Mutations in a nanobody designed against a Cro/C1-type HTH protein

The target is a Cro/C1-type HTH DNA-binding domain-containing protein from Desulfovibrionaceae.

Target sequence: MSAELFEQTVVEEICRIADEKEINHSQLAKAAFGDAEKSITRWRQIRLPRKTTGKPQALTVADTYRLCEGLGIELGTLMFRASERFKMKQTSPNIQSKNVLKTAPN

Starting nanobody, numbered sequentially along the chain: QVQLQESGGGLVQAGGSLRLSCAASGTDDDPNLMGWYRQAPGKERELVAGIKDYGSTNYADSVKSRFTISRDNAKNTVYLQMNSLKPEDTAVYYCAARFGVNGRYDYWGQGTQVTVSS

This is the structural model for those sequences.
Amino acid sequence: MSAELFEQTVVEEICRIADEKEINHSQLAKAAFGDAEKSITRWRQIRLPRKTTGKPQALTVADTYRLCEGLGIELGTLMFRASERFKMKQTSPNIQSKNVLKTAPN
Amino acid sequence: QVQLQESGGGLVQAGGSLRLSCAASGTDDDPNLMGWYRQAPGKERELVAGIKDYGSTNYADSVKSRFTISRDNAKNTVYLQMNSLKPEDTAVYYCAARFGVNGRYDYWGQGTQVTVSS
Repeated sequence: MSAELFEQTVVEEICRIADEKEINHSQLAKAAFGDAEKSITRWRQIRLPRKTTGKPQALTVADTYRLCEGLGIELGTLMFRASERFKMKQTSPNIQSKNVLKTAPN
Repeated sequence: QVQLQESGGGLVQAGGSLRLSCAASGTDDDPNLMGWYRQAPGKERELVAGIKDYGSTNYADSVKSRFTISRDNAKNTVYLQMNSLKPEDTAVYYCAARFGVNGRYDYWGQGTQVTVSS
């Protein structure tokens, strides 16, 4: 599978761990990148396509490390979880459904 | 000021389909959870479906397999595809979004009426 799909899987796993820890996007961005409003934009640009390029900002190793610090996890833990989820995406027919992923309860 | 705008409601015969949409506006922040609740006359508001920004979904048992929730994170828009509609699906459907940290929805739409005739 493409490296871009793996990178997207890492970003998704960061979002999942944040949700498990009850850390929202604003809190994570500030914890990882500093207490400025531009930090929220920086995290958004990693998650979502930018208007100027139609692509997300690349997820650098340095930014991944900072996001892990913000989540309170080790980089190795994130990468292991992302690798396992990526393998399951490639082997499971349910990953291809229009209901992409499970949700937390309300 | 966050605003949620529902659309797509209406009158449909039993067995039919409707697609609801809801867009969040008024903020540069992103909701980590969006979803749909409904309220029938004389009943309490109940969860229909929810979806996380990483794609996980949750459904009420009464709508599982008939309803599908999806979202477009770039547009902060959530969709509810409702198939095989039954008269008991008749309700006001409310869009909701969570930007906070406590697992509860922070903002609610005005609601859109769905009426399923027998």

Every structure and every statement about binding here comes from computation, not measurement.

The first variant carries S56D in CDR2, where the binder's serine hydrogen-bonds to target R16. It is predicted to bind better and becomes the baseline. The pose shifts and D56 forms a salt bridge with R16, suggesting that a negative charge suits this arginine better than a neutral hydroxyl does.

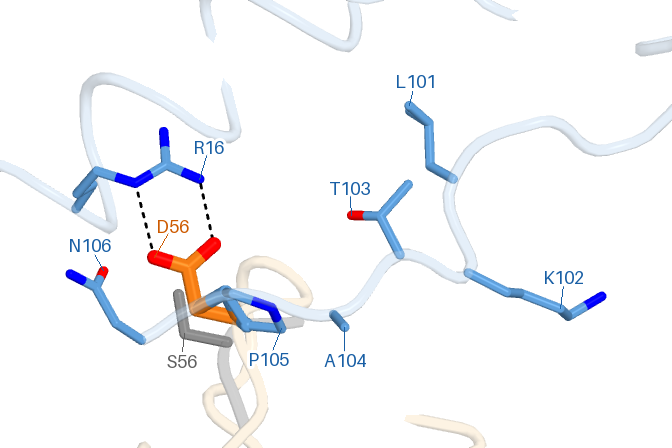
S56D beside target R16 and the target's C-terminal residues, with the old side chain gray, the new one orange and target residues blue. Here and below, any dashes link polar atoms that lie close in one sampled model; the text goes by what most predictions agree on, which may be fewer bonds.

The next variant combines D29E and L33A in CDR1 with V101A and N102R in CDR3. D29 hydrogen-bonds to target S26 and V101 rests against target E22, I23 and N24, while L33 and N102 have no stable partner. Predicted binding is better, and all four mutations are kept. In the adjusted pose, R102 lies against target E22 in a salt bridge, binder D30 gains packing against target R44, and E29 and A101 make only light contact. A33 makes none. The new charge pair may help, but no mutation can be credited alone.

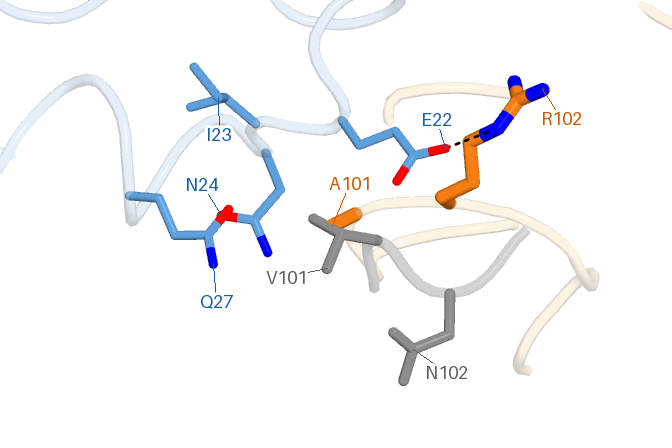
V101A and N102R with target E22, I23, N24 and Q27.

Y105F removes a hydroxyl from a CDR3 residue with no lasting target contact. The variant is predicted to bind about as well, so the baseline stands. F105 also stays off the target, and the hydroxyl appears to matter little.

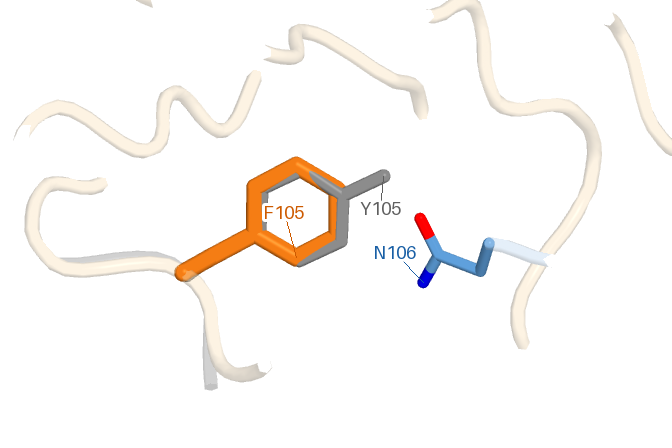
Y105F near target N106, with the old binder superposed on the new pose.

D28T and D53L are tried together with the reversions A101V and R102N. In the baseline, D28 grazes target R44, D53 hydrogen-bonds to target H25, A101 brushes target E22, N24 and Q27, and R102 pairs with E22. This combination is predicted to bind far worse and is dropped. No reliable pose emerges, so loss of the H25 and E22 interactions is only a possible cause.

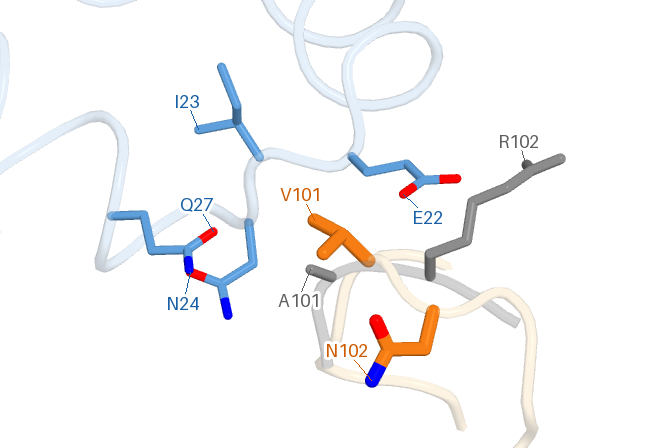
A101V and R102N superposed on the earlier pose, with target E22, I23, N24 and Q27.

Another variant combines D28N, Y54Q, D56K and R98L. Binder D28 lightly touches target R44, while Y54 lies against target E12, C15, R16 and D19 and hydrogen-bonds to D19. Binder D56 and R98 form salt bridges with R16 and D19, respectively. Predicted binding is far worse, and the set is discarded. The binder cannot be placed with confidence, plausibly because the mutations remove aromatic packing and complementary charges from the same target helix.

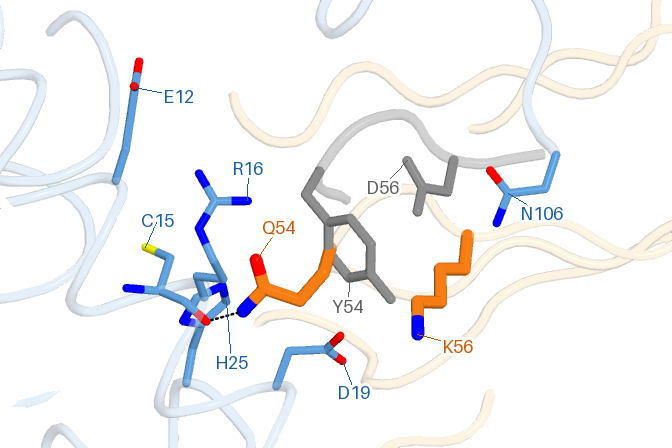
Y54Q and D56K with target E12, C15, R16, D19 and H25.

D28E lengthens the CDR1 acid that grazes target R44. Predicted binding is essentially unchanged, and D28 stays. E28 lies near target E37, another negative charge, so the extra reach seems to find no useful partner.

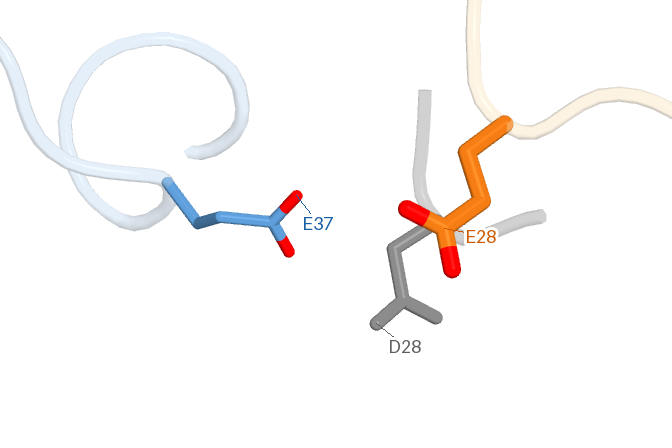
D28E with target E37.

G50D adds an acidic side chain at a CDR2 position with no stable target contact. The variant is predicted to bind better and becomes the baseline. D50 makes no lasting contact either, the pose moves, and binder K52 loses its salt bridge to target D19. These contacts do not explain the gain.

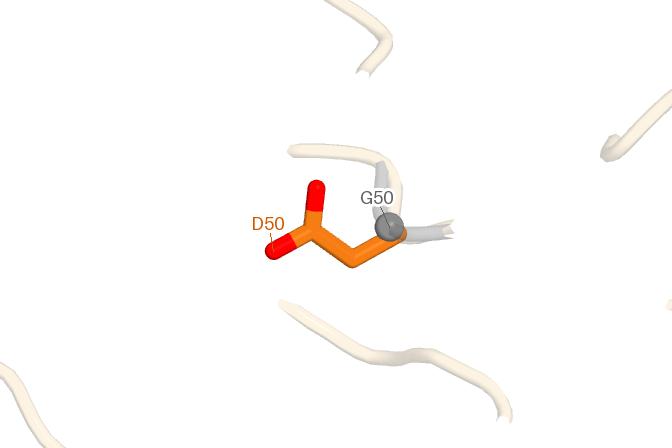
G50D with the old binder superposed on the new pose and no target residue near enough to draw.

A101T places a branched, polar side chain where the binder's alanine brushes target E22, N24 and Q27. The change leaves predicted binding about level and is not kept. The binder repositions, T101 finds no steady partner, and binder E29 loses the hydrogen bond it makes to target S26 in the current baseline. That bond therefore seems dispensable.

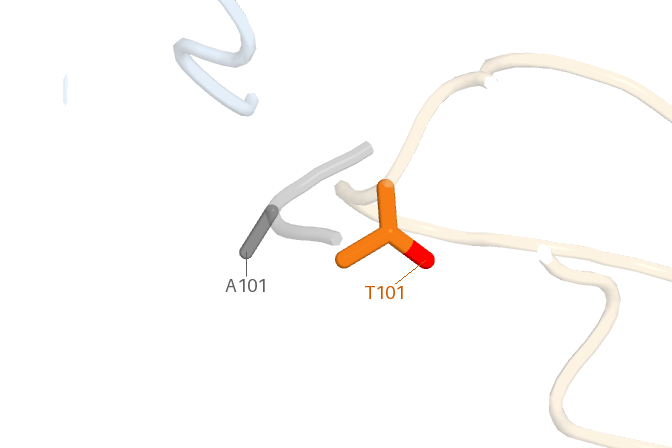
A101T with the old binder superposed on the new pose and no target residue within drawing range.

D30T, N32S, D53L and A101T are then applied together. Binder D30 packs against target R44 and forms salt bridges with R44 and R47, while N32 skims target D19, I23, N24 and H25. D53 hydrogen-bonds to H25, and A101 makes light contact around N24. The result is far worse predicted binding, and the baseline is retained. No dependable pose is found. Since A101T alone is tolerated, the other mutations are the likelier cause, perhaps through loss of the acids at 30 and 53.

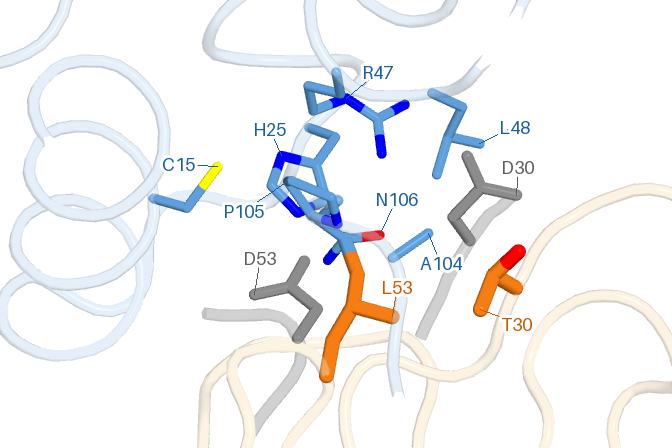
D53L and D30T with target C15, H25, R47 and L48.

Y54W enlarges the CDR2 ring that lies on target E12, C15, R16 and D19 and hydrogen-bonds to D19. It is predicted to bind far worse, so tyrosine stays. W54 packs against the same residues, but the pose shifts and the hydrogen bond disappears. The site probably depends on tyrosine's hydroxyl and shape as well as its aromatic surface.

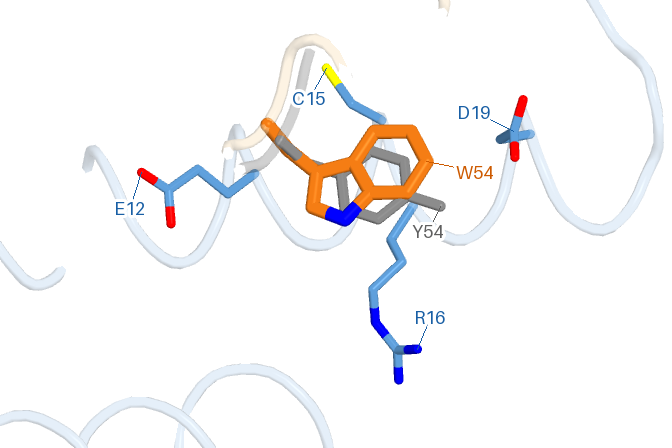
Y54W against target E12, C15, R16 and D19.

The next variant joins D53S to the reversions E29D, D56S and A101V. Binder E29 and D53 hydrogen-bond to target S26 and H25, respectively, D56 pairs with target R16, and A101 grazes target E22, N24 and Q27. Binding is predicted to be far worse, and none is kept. D29 bonds to the S26 backbone, S53 still bonds to H25 and binder N32 gains packing against N24, but S56 only brushes R16 and V101 has no stable contact. Loss of the R16 salt bridge likely contributes, given the earlier S56D result, though its share is unknown.

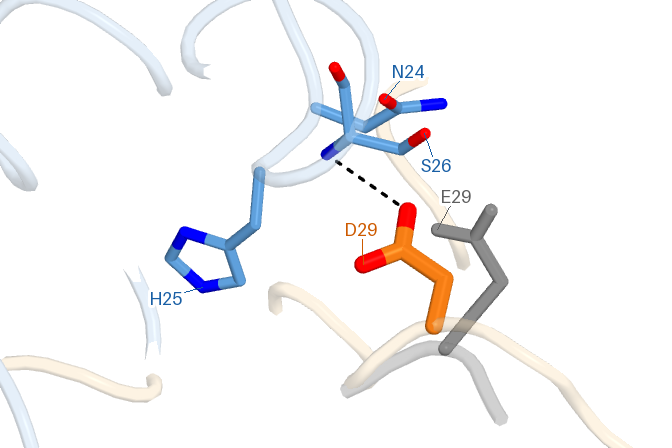
E29D with target N24, H25 and S26.

R102K exchanges one positive CDR3 side chain for another, at a position that now only skims target E22. Predicted binding hardly changes, and R102 remains. K102 has no persistent contact, suggesting that the interaction with E22 contributes little in this baseline.

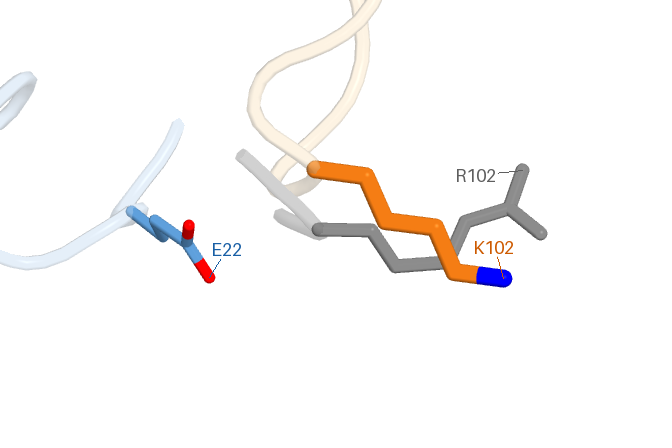
R102K with target E22.

T57I makes a CDR2 residue with no regular target partner more hydrophobic. The variant is predicted to bind much as before and is not adopted. I57 also stays clear of the target, which may explain the tolerance. A backbone hydrogen bond appears between binder A74 and target R44 without evident benefit.

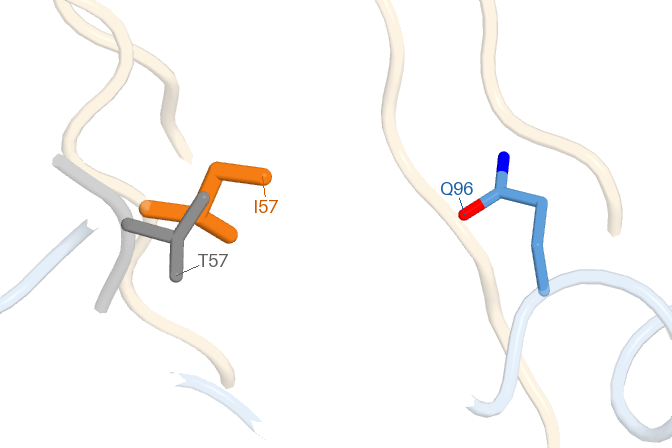
T57I with target Q96.

G103L adds bulk to a CDR3 glycine that lightly touches target E22. Far worse binding is predicted, and glycine is retained. The pose changes and L103 gains no stable contact, so the loop may need glycine's small size or backbone freedom.

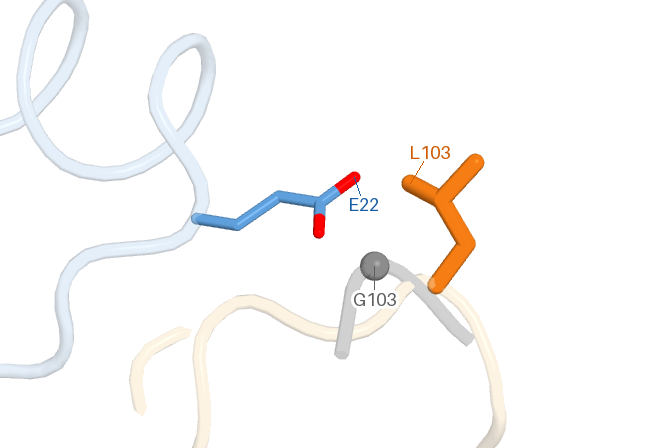
G103L with target E22.

F99L replaces a CDR3 ring that grazes target N24 with a smaller aliphatic side chain. This variant is predicted to bind better and becomes the baseline. L99 only brushes target N24 and H25, but in the shifted pose binder N32 hydrogen-bonds to target D19 and A101 packs against N24. The benefit is probably indirect, with leucine letting other residues settle onto the target.

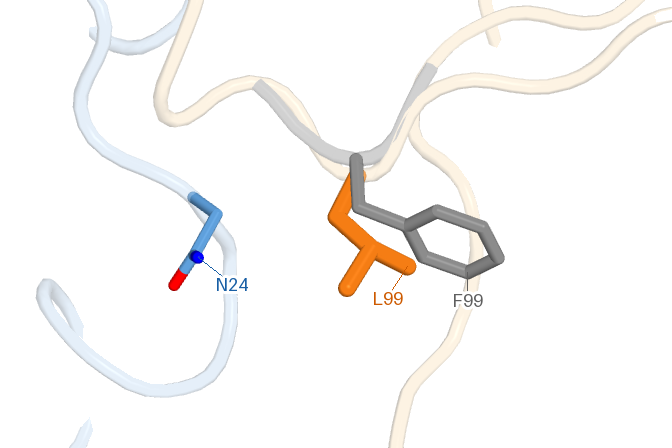
F99L with target N24.

G100L alters the adjacent glycine, which skims target E22, I23 and N24. Predicted binding is far worse, and the mutation is dropped. L100 only grazes N24, and the binder moves, losing the contacts of N32 with target D19 and of A101 with N24. The added side chain likely obstructs the loop's close approach.

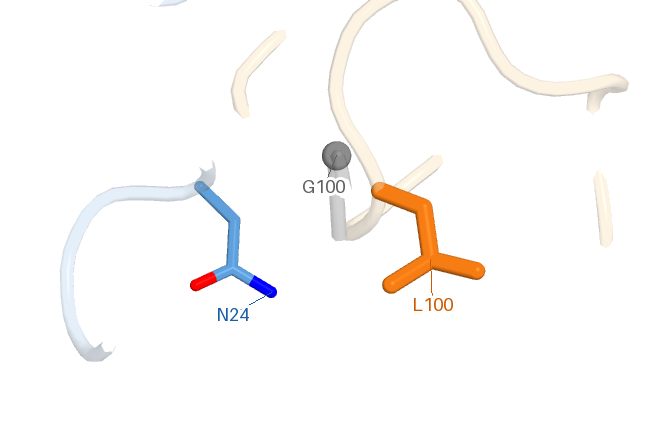
G100L with target N24.

Y54D puts a short acid in place of the tyrosine that covers target E12, C15, R16 and D19 and bonds to D19. The variant is predicted to bind far worse and is discarded. It yields no trustworthy pose. Aspartate presumably forfeits the ring's packing and brings negative charge near E12 and D19, which, together with Y54W, points to a specific fit for tyrosine.

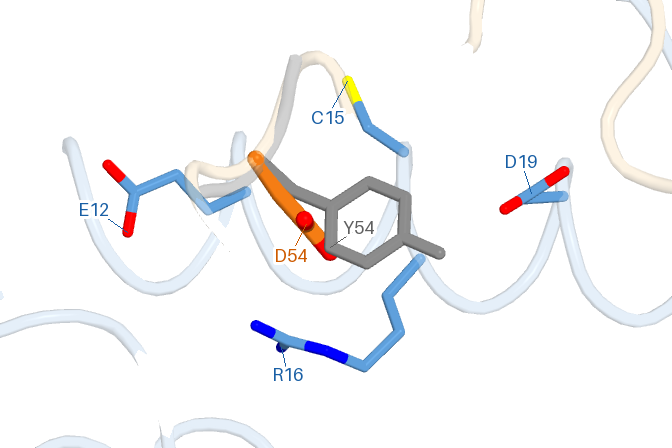
Y54D superposed on the earlier pose, with target E12, C15, R16 and D19.

G100Y introduces an aromatic ring at the glycine bordering target E22, I23 and N24. Binding is predicted to be far worse, so G100 stays. Y100 packs against N24 and binder E29 gains hydrogen bonds to the backbone of target H25 and S26, but the displaced binder loses the same N32 and A101 contacts as with G100L. Bulk here seems to disturb the fit even when it adds contacts of its own.

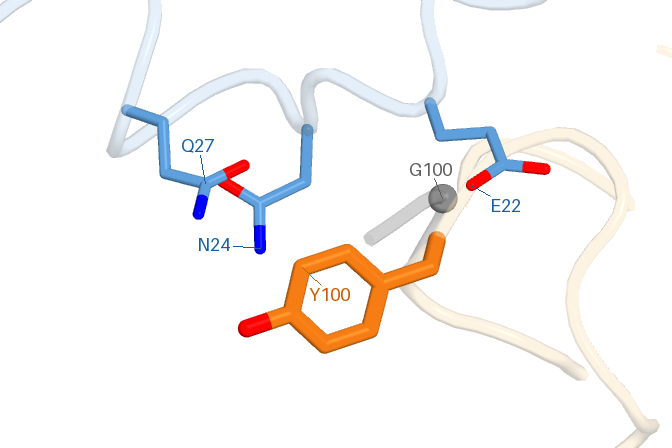
G100Y with target E22, N24 and Q27.

The best design carries D29E, L33A, G50D, S56D, F99L, V101A and N102R. It is predicted to bind far better than the starting nanobody, and its interface is modelled with confidence.

Final sequence: QVQLQESGGGLVQAGGSLRLSCAASGTDEDPNAMGWYRQAPGKERELVADIKDYGDTNYADSVKSRFTISRDNAKNTVYLQMNSLKPEDTAVYYCAARLGARGRYDYWGQGTQVTVSS

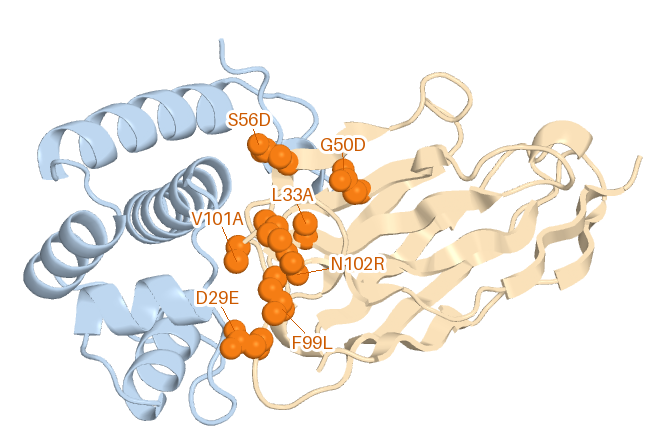
The final complex, with the target pale blue, the binder pale orange and side chains that differ from the start as orange spheres.

The predictions favor a binder that lays Y54 against the target helix bearing E12, C15, R16 and D19, with a hydrogen bond to D19. They also favor complementary charges: binder D56 opposite target R16, R98 opposite target D19, and D30 opposite target R44 and R47. Binder N32 and D53 supply hydrogen bonds to target D19 and H25, respectively, and E29 rests against target S26. Of these positions, only 54 and 56 are tested singly, so the case for the others rests on modelled contacts and combined mutations. D50 is also favored, for reasons the contacts leave open.

Near target N24, the predictions favor a compact CDR3, with leucine at 99, glycines at 100 and 103, and a small residue such as alanine at 101. They argue against adding bulk at those glycines, replacing Y54 with a larger ring or an acid, and removing several charged or polar contacts at once.